Researcher: The surface this minibinder covers is a mostly helical, largely hydrophobic patch on a DNA-binding protein from Bacillota.

The target is MGITAITKETRRMSYDEVLESCGMMQLKCLAALVFVGLPLTANELAKKMANSGAIPYFDRNFVHPRLNELVEKGLVEVKGKRKCTVTGKTCAEYYLSDEGMKVILQLL

The starting binder is MTEIERLAERAKENLPDASREEAKAMIDEAKRALEETDDPDERDALKDMLMRALNRLIELRAAQQ

Predicted structure:
């Protein structure tokens, strides 16, 4: 539809509106997912973000509520369940949706 | 230490105080370096550099107004 042609020419404005709707921690979660490039559990994502300094220390609570918010926004999807490398427990794994990918790539 | 590992270490040192333009330059530099290496350890260092630079841009955006 016309949104794809308009998106090409007005892409920055539309993506700026989406970016402005996202909080800092939501954007940091998207960034970590795009560079890891594979689905992660909440604890795996939090560990990656702590190791890179995106959050001050490892705590799932920096991350899991943001993942729920991002799923509600359609920017992240639950891709399945998997044994978590941090806890050894089976839990949901998350990755970027196509829209979430478009949002975070605008910052690059 | 390889040139790529040295680049990633400088990024860790410089990114906390980097400007938007400096962080973008580091992203561009890491992207170019990724095209030039197949070494898994170097690629991991460059991806970490990219993630840190993008985090800095996100922080700077949040700090503006």
């Amino acid at each position: 539809m016309g949104i794809t042609a308009i998106t090409k020419e007005t892409r920055r404005m539309s993506y700026d509106e989406v970016l402005e709707s996202c909080g800092m921690m939501q954007l940091k979660c998207l960034a970590a997912l795009v560079f890891v490039g594979l689905p992660l559990t909440a604890n795996e994502l939090a560990k990656k973000m702590a190791n890179s300094g995106a959050i001050p220390y490892f705590d799932r609570n920096f991350v899991h509520p943001r993942l729920n918010e991002l799923v509600e926004k359609g920017l992240v999807e639950v891709k399945g369940k998997r044994k978590c490398t941090v806890t050894g427990k089976t839990c949901a794994e998350y990755y970027l949706s196509d829209e979430g990918m478009k949002v975070i790539l605008q910052l690059l | 230490m390889t040139e790529i590992e040295r680049l990633a270490e400088r990024a860790k040192e410089n990114l906390p105080d980097a400007s938007r333009e400096e962080a973008k330059a580091m992203i561009d530099e890491a992207k170019r370096a990724l095209e030039e290496t197949d070494d898994p350890d170097e690629r991991d260092a460059l991806k970490d550099m990219l993630m840190r630079a993008l985090n800095r841009l996100i922080e700077l955006r949040a700090a503006q107004q």

How do they meet?

Modeller: Mainly through the binder's third helix. Its Leu50, Met51, Leu54 and Ile58 lie along a strip running from target Phe35 past Ala31 to Leu27 and Met24. Binder Arg52 hydrogen-bonds to the target backbone, and Glu59 forms a salt bridge with target Lys28. All structures and binding outcomes here are predictions, with no measurements behind them.

Researcher: With that binder as the parent, how would you describe the impact of Glu59→Trp and Ala62→Ile?

Modeller: Strongly negative, the predictions say. Ile62 reaches beyond target Met24 to Leu27 and Lys28, but Trp59 gives up the salt bridge for contact with target Ala31. The binder sits differently, perhaps from added bulk and lost charge.

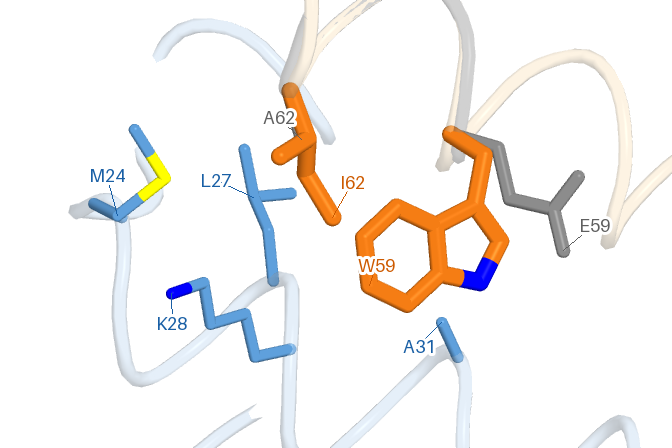
Ala62→Ile and Glu59→Trp by target Met24, Lys28 and Ala31, with the old binder laid onto the new pose, old side chains gray, new ones orange and target residues blue. These views use one predicted model apiece and draw its polar contacts as dashes; the text goes by what most predictions agree on, which may be fewer bonds.

Researcher: Do Ile27→Leu and Arg52→His undermine what the parent does well?

Modeller: Yes, predicted binding weakens. Position 27, in the second helix, leaves target Leu108 and only grazes Leu107. The shorter His52 keeps a hydrogen bond to the backbone of target Ser52 but loses the one to Asn51.

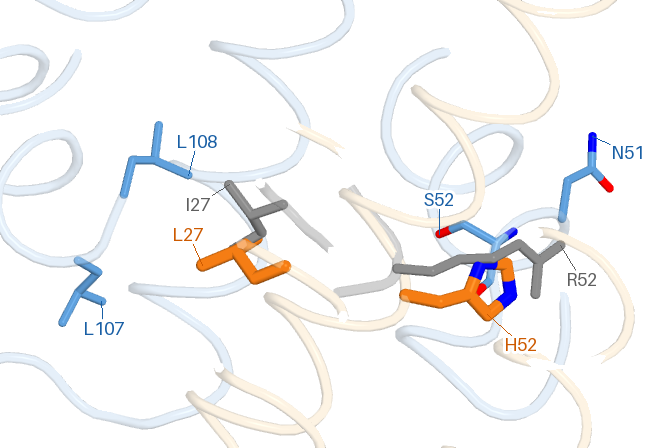
Arg52→His and Ile27→Leu near target Asn51, Ser52, Leu107 and Leu108.

Researcher: What happens if we go with Leu57→Tyr and Arg61→Asp?

Modeller: Modelled binding gets much weaker. Position 57 trades a glancing contact with target Leu107 for one with Tyr15, and Asp61 still meets target Leu19. Further off, binder Leu50 and Leu54 lose target Phe35, suggesting a poorly seated helix.

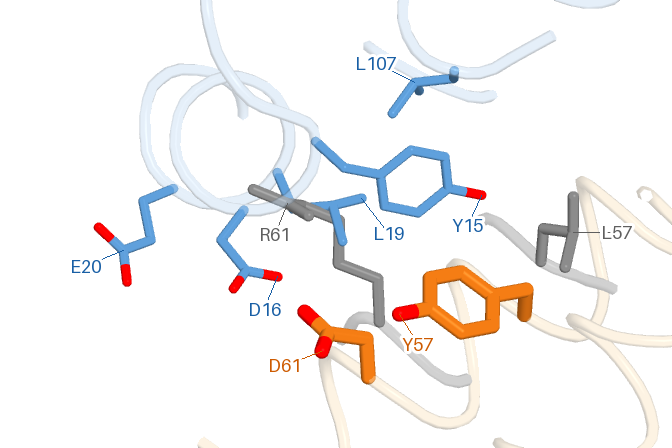
Arg61→Asp and Leu57→Tyr near target Tyr15, Leu19 and Leu107.

Researcher: How would you rate Met51→His, Ile58→Leu and Ala62→Gly?

Modeller: Very negative, by the predictions. His51 gains target Ala31 but loses Lys48 and Ser52. Leu58, branched differently from isoleucine, loses target Met24 and Leu107, and Gly62 has no side chain to reach Met24.

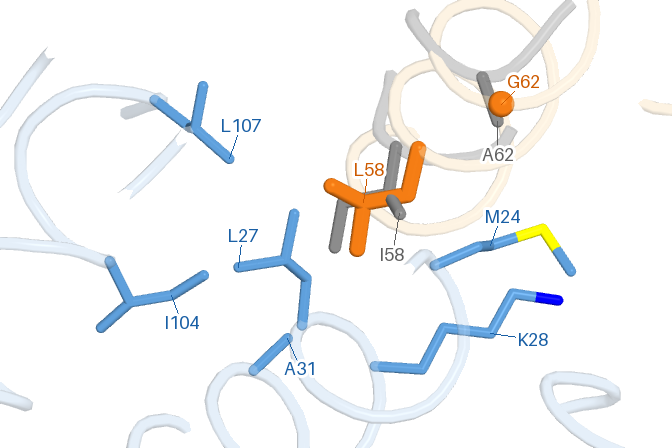
Ile58→Leu and Ala62→Gly near target Met24, Leu27, Lys28 and Leu107.

Researcher: Do Asn55→Leu and Leu57→Asn undercut the parent?

Modeller: Yes, predicted binding falls sharply, with no reliable placement of the binder. Asn55 rests on target Ala54 in the parent, while Leu57 just brushes target Leu107. Those modest contacts don't explain the loss.

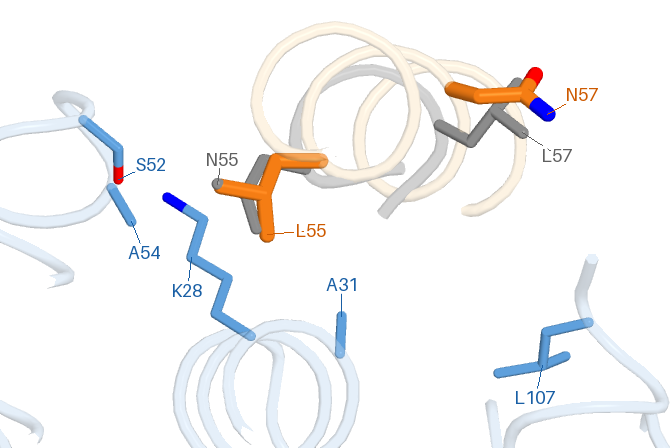
Asn55→Leu and Leu57→Asn near target Lys28, Ala54 and Leu107.

Researcher: What happens with Met51→Leu, Ile58→Val and Arg61→Asn?

Modeller: Expected binding drops steeply, and the pose becomes uncertain. The original residues cover the patch from target Phe35 through Leu27 to Leu19. Every replacement is shorter, but I can't single out a culprit.

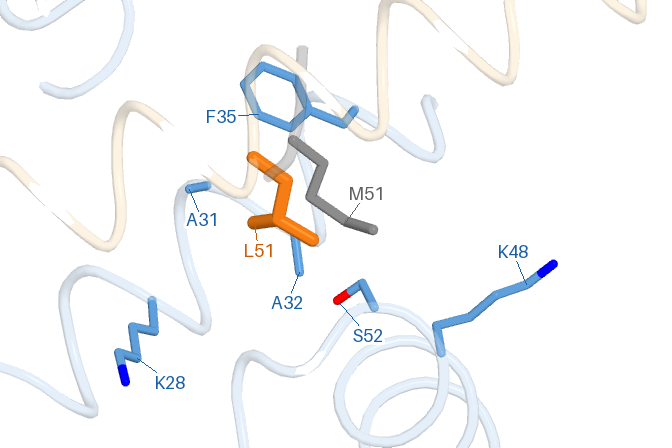
Met51→Leu near target Ala32, Phe35, Lys48 and Ser52.

Researcher: What is the impact of Ile58→Val with Glu59→Gln?

Modeller: Strongly negative in the predictions, with no dependable pose. Both parent residues touch target Lys28. Valine offers less hydrophobic surface and glutamine has no charge for a salt bridge, so either could matter.

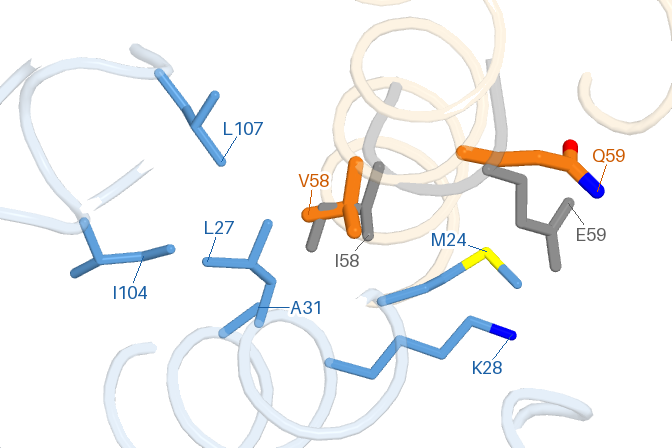
Ile58→Val and Glu59→Gln near target Met24, Leu27 and Lys28.

Researcher: Do Leu57→Gln and Arg61→Gln undermine the parent?

Modeller: Yes, heavily, as modelled. Gln57 skims target Tyr15 and Leu107, Gln61 keeps target Leu19, and binder Ile58 loses Leu107. So small a change in contacts leaves the drop largely unexplained.

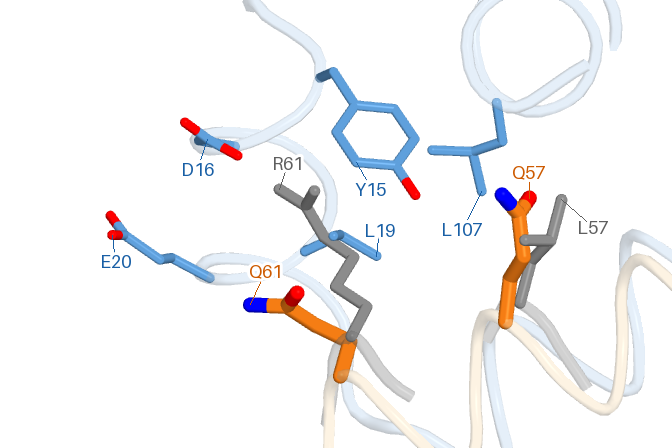
Arg61→Gln and Leu57→Gln near target Tyr15, Leu19 and Leu107.

Researcher: And if we go with Leu54→Asp, Glu59→Gln and Ala62→Leu?

Modeller: Predicted binding gets far weaker, and the binder finds no convincing position. Leu54 normally nestles among target Ala31, Phe35, Ile104, Leu107 and Leu108, where burying a charge is probably costly. This mutant also removes the charge paired with target Lys28 and adds bulk by Met24.

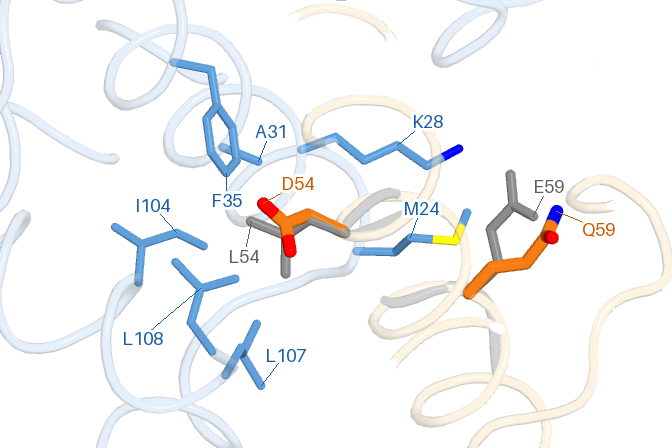
Leu54→Asp and Glu59→Gln near target Lys28, Phe35 and Ile104, with the mutant laid onto the parent's pose.

Researcher: How would you describe Leu50→Met, Arg52→Glu and Ile58→Thr?

Modeller: Very negative, computationally, and the pose is unresolved. Glutamate cannot donate arginine's hydrogen bonds to the target backbone, and threonine brings a hydroxyl toward target Met24 and Leu27. What Met50 does at target Phe35 is unknown.

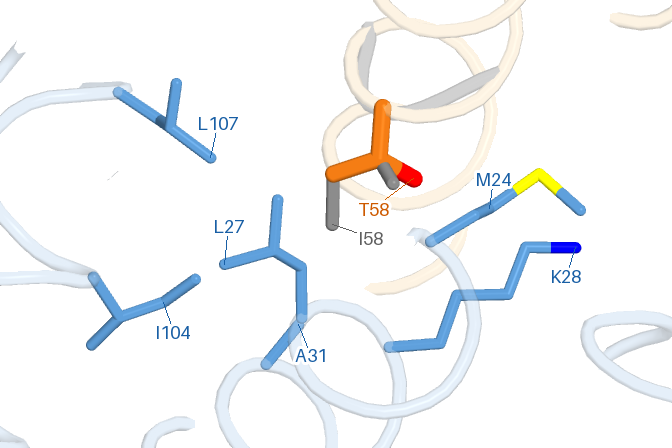
Ile58→Thr near target Met24, Leu27 and Lys28, with the mutant laid onto the parent's pose.

Researcher: Do Arg20→Lys, Leu50→Asp and Met51→Val undermine the parent?

Modeller: No, they build on it: predicted binding improves, and this mutant becomes the parent. Position 20 has no lasting target contact either way. Asp50 still lies against target Phe35, and compact Val51 keeps Ala32 and Phe35 while releasing Lys48 and Ser52. Binder Ala62 eases off target Met24. The contacts neither explain the gain nor credit one swap.

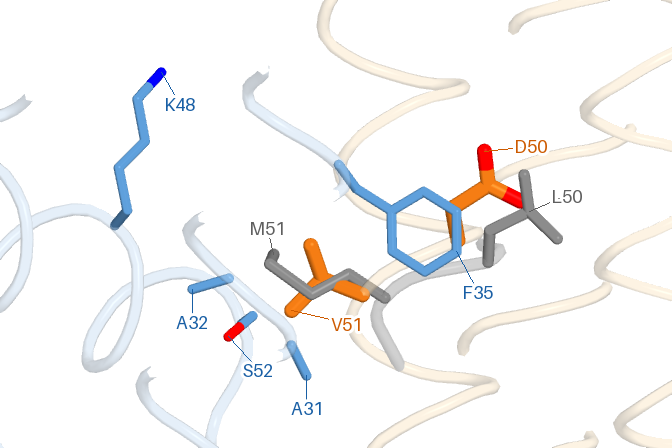
Met51→Val and Leu50→Asp near target Ala32, Phe35, Lys48 and Ser52.

Researcher: From there, what happens with Lys24→Ser, Glu59→Ala and Ala62→Tyr?

Modeller: Modelled binding gets much weaker. Tyr62 hydrogen-bonds to the backbone of target Cys22 and covers Gly23, Met24 and Leu27. But Ser24 loses a light touch on target Leu107 and Leu108, and Ala59 loses the salt bridge. Binder Asn55, which in this parent leans on target Lys28, also lets go.

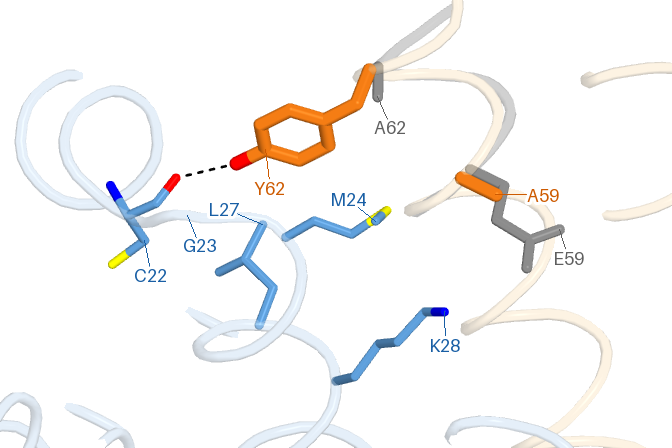
Ala62→Tyr and Glu59→Ala near target Cys22, Met24 and Lys28.

Researcher: What is the impact of Lys24→Leu and Val51→His?

Modeller: Negative, going by the predictions. Leu24 loses touch with the target. His51 adds target Ala31 and Lys48, but binder Leu54 loses Ile104 and Leu108, so the larger ring may displace the helix.

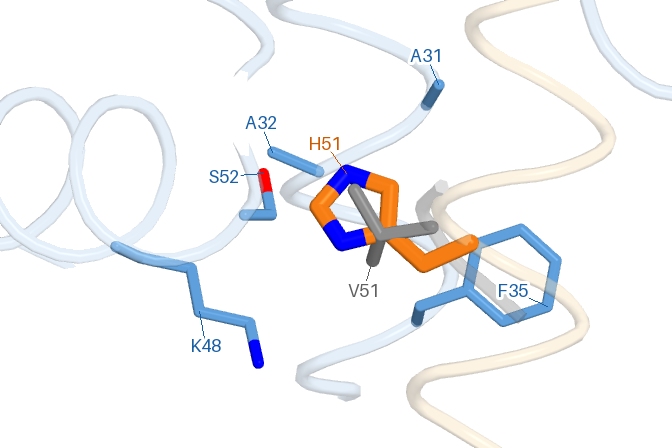
Val51→His near target Ala31, Ala32, Phe35 and Lys48.

Researcher: Do Ile27→Thr and Arg52→Gly undercut the parent?

Modeller: Yes, severely, as predicted. Neither new residue holds the target, so the contact with target Leu108 and the backbone hydrogen bonds at Asn51 and Ser52 vanish. Glycine may also loosen the helix.

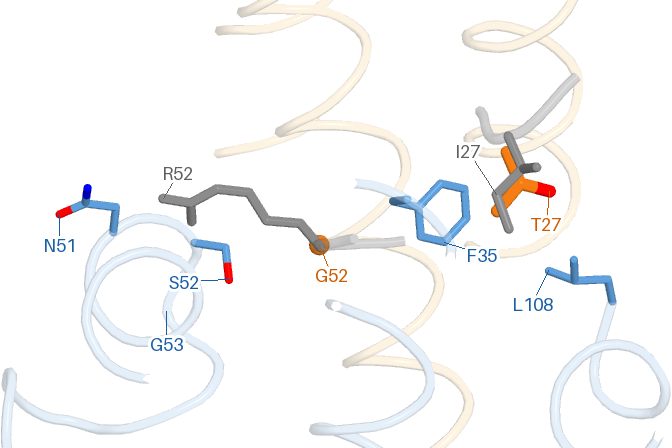
Arg52→Gly and Ile27→Thr near target Asn51, Ser52 and Leu108.

Researcher: What happens if we go with Asp50→Gln and Arg61→Tyr?

Modeller: Predicted binding improves, and both swaps pass into a new parent. Gln50 stays on target Phe35. Tyr61 keeps target Leu19 and adds Leu27 and Leu107, though binder Leu54 and Ile58 give up Leu107. Binder Lys24 settles onto target Leu108, and Ile27 onto Phe35. An aromatic ring plausibly suits that leucine cluster, but neither swap appears alone.

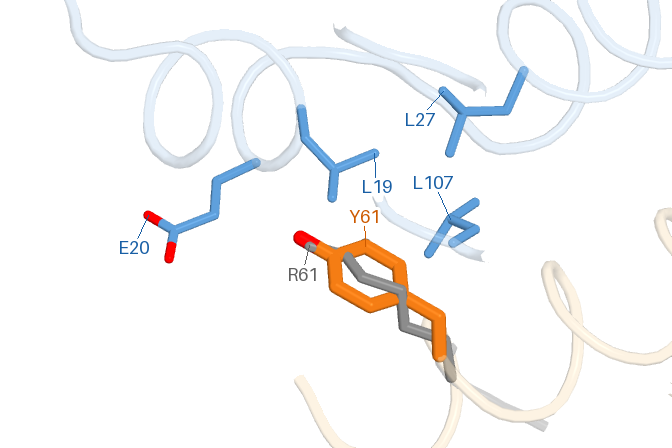
Arg61→Tyr near target Leu19, Leu27 and Leu107.

Researcher: How would you rate Val51→His, Asn55→Arg and Leu57→Glu on that parent?

Modeller: Strongly negative in the modelling, with no trustworthy pose. His51 may crowd target Ala32 and Phe35, Arg55 would put positive charge by target Lys28, and Glu57 would put negative charge beside hydrophobic Leu107 and Leu108.

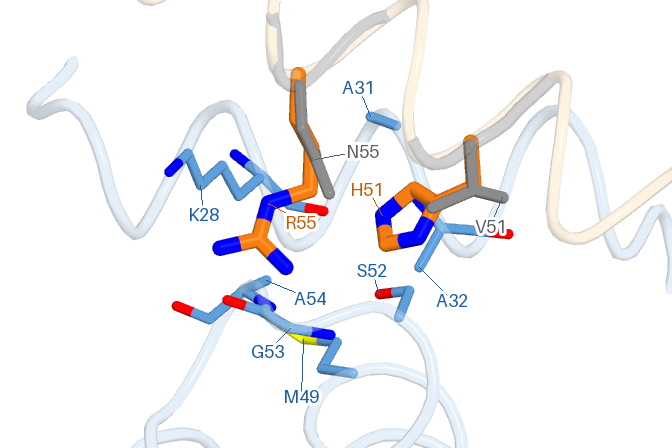
Val51→His and Asn55→Arg near target Lys28 and Ala32, with the mutant laid onto the parent's pose.

Researcher: Do Lys47→Met, Glu59→Asp and Ala62→Phe undermine the parent?

Modeller: No, the mutant keeps pace in predicted binding, though the parent stays. Met47 presses on target Phe35, Val36 and Lys48, where lysine only grazes the first two. Phe62 covers target Gly23, Met24 and Leu27, and Asp59 preserves the salt bridge. Unlike the other mutants at 59, this one keeps the negative charge, which suggests that charge matters.

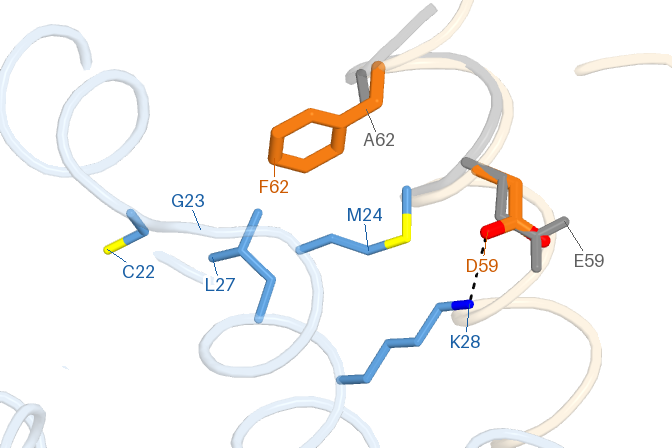
Ala62→Phe and Glu59→Asp near target Gly23, Met24, Leu27 and Lys28.

Researcher: What happens with Gln50→Asn and Ile58→Ala?

Modeller: Expected binding gets far weaker, and the binder shifts. Asn50 moves from target Phe35 to Leu108, while Ala58 keeps target Met24 and Leu27 but loses Lys28. Alanine probably underfills the space isoleucine occupies.

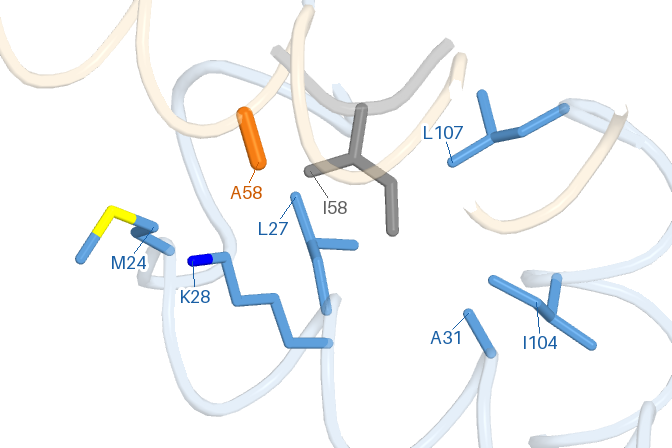
Ile58→Ala near target Met24, Leu27 and Lys28.

Researcher: How would you describe the impact of Val51→Leu and Asn55→Val?

Modeller: Very negative, by the predictions. Leu51 adds target Ala31, Lys48 and Ser52, and Val55 adds Ala54. Yet binder Lys24, Ile27 and Tyr61 lose target Leu108, Phe35 and Leu107, respectively. The local gains may pull the binder off those supports.

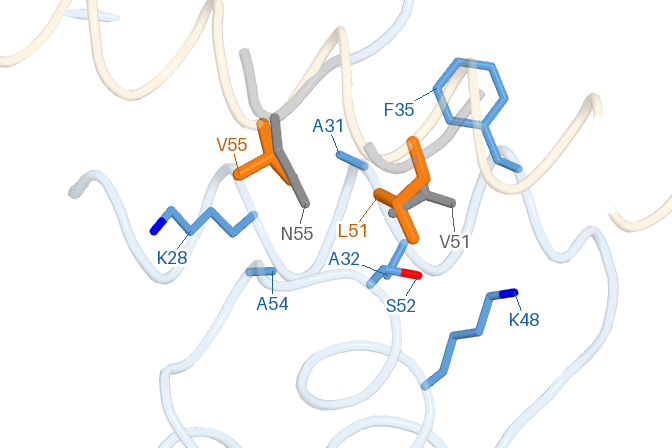
Val51→Leu and Asn55→Val near target Lys28, Phe35, Ser52 and Ala54.

Researcher: Which design comes out best?

Modeller: The one carrying Arg20→Lys, Leu50→Gln, Met51→Val and Arg61→Tyr. It is predicted to bind far better than the start, with a confidently modelled interface.

Its sequence is MTEIERLAERAKENLPDASKEEAKAMIDEAKRALEETDDPDERDALKDMQVRALNRLIELYAAQQ

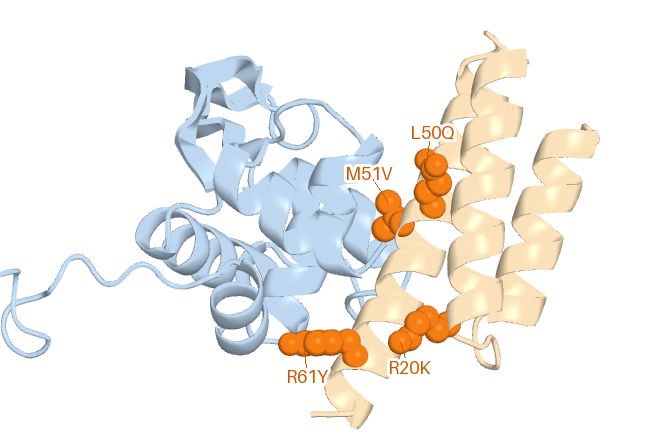
The whole final complex, with the target pale blue, the binder pale orange and side chains that differ from the start as orange spheres.

Researcher: So what does this target want from a binder?

Modeller: The predictions favor a hydrophobic stripe on the third helix: compact Val51 against target Ala32 and Phe35, Leu54 against Ala31, Phe35 and Ile104, and Ile58 against Met24, Leu27 and Lys28. At its ends they favor aromatic Tyr61 among the target's leucines and Gln50 beside Phe35. An acidic residue at 59 pairs with target Lys28, Asn55 rests on that lysine, and Arg52 hydrogen-bonds to the target backbone. From the second helix, Lys24 and Ile27 cover target Leu108.

Most of this is inferred from combined swaps. With that caution, the predictions argue against charge at 54, losing the charge at 59, histidine or leucine at 51, and short polar residues at 61. Every mutant replacing Ile27, Arg52, Asn55, Leu57 or Ile58 also fares worse. Extra contacts at 47, 51 or 62 bring no predicted gain in these mutants, so avoid adding bulk just to touch more of the target.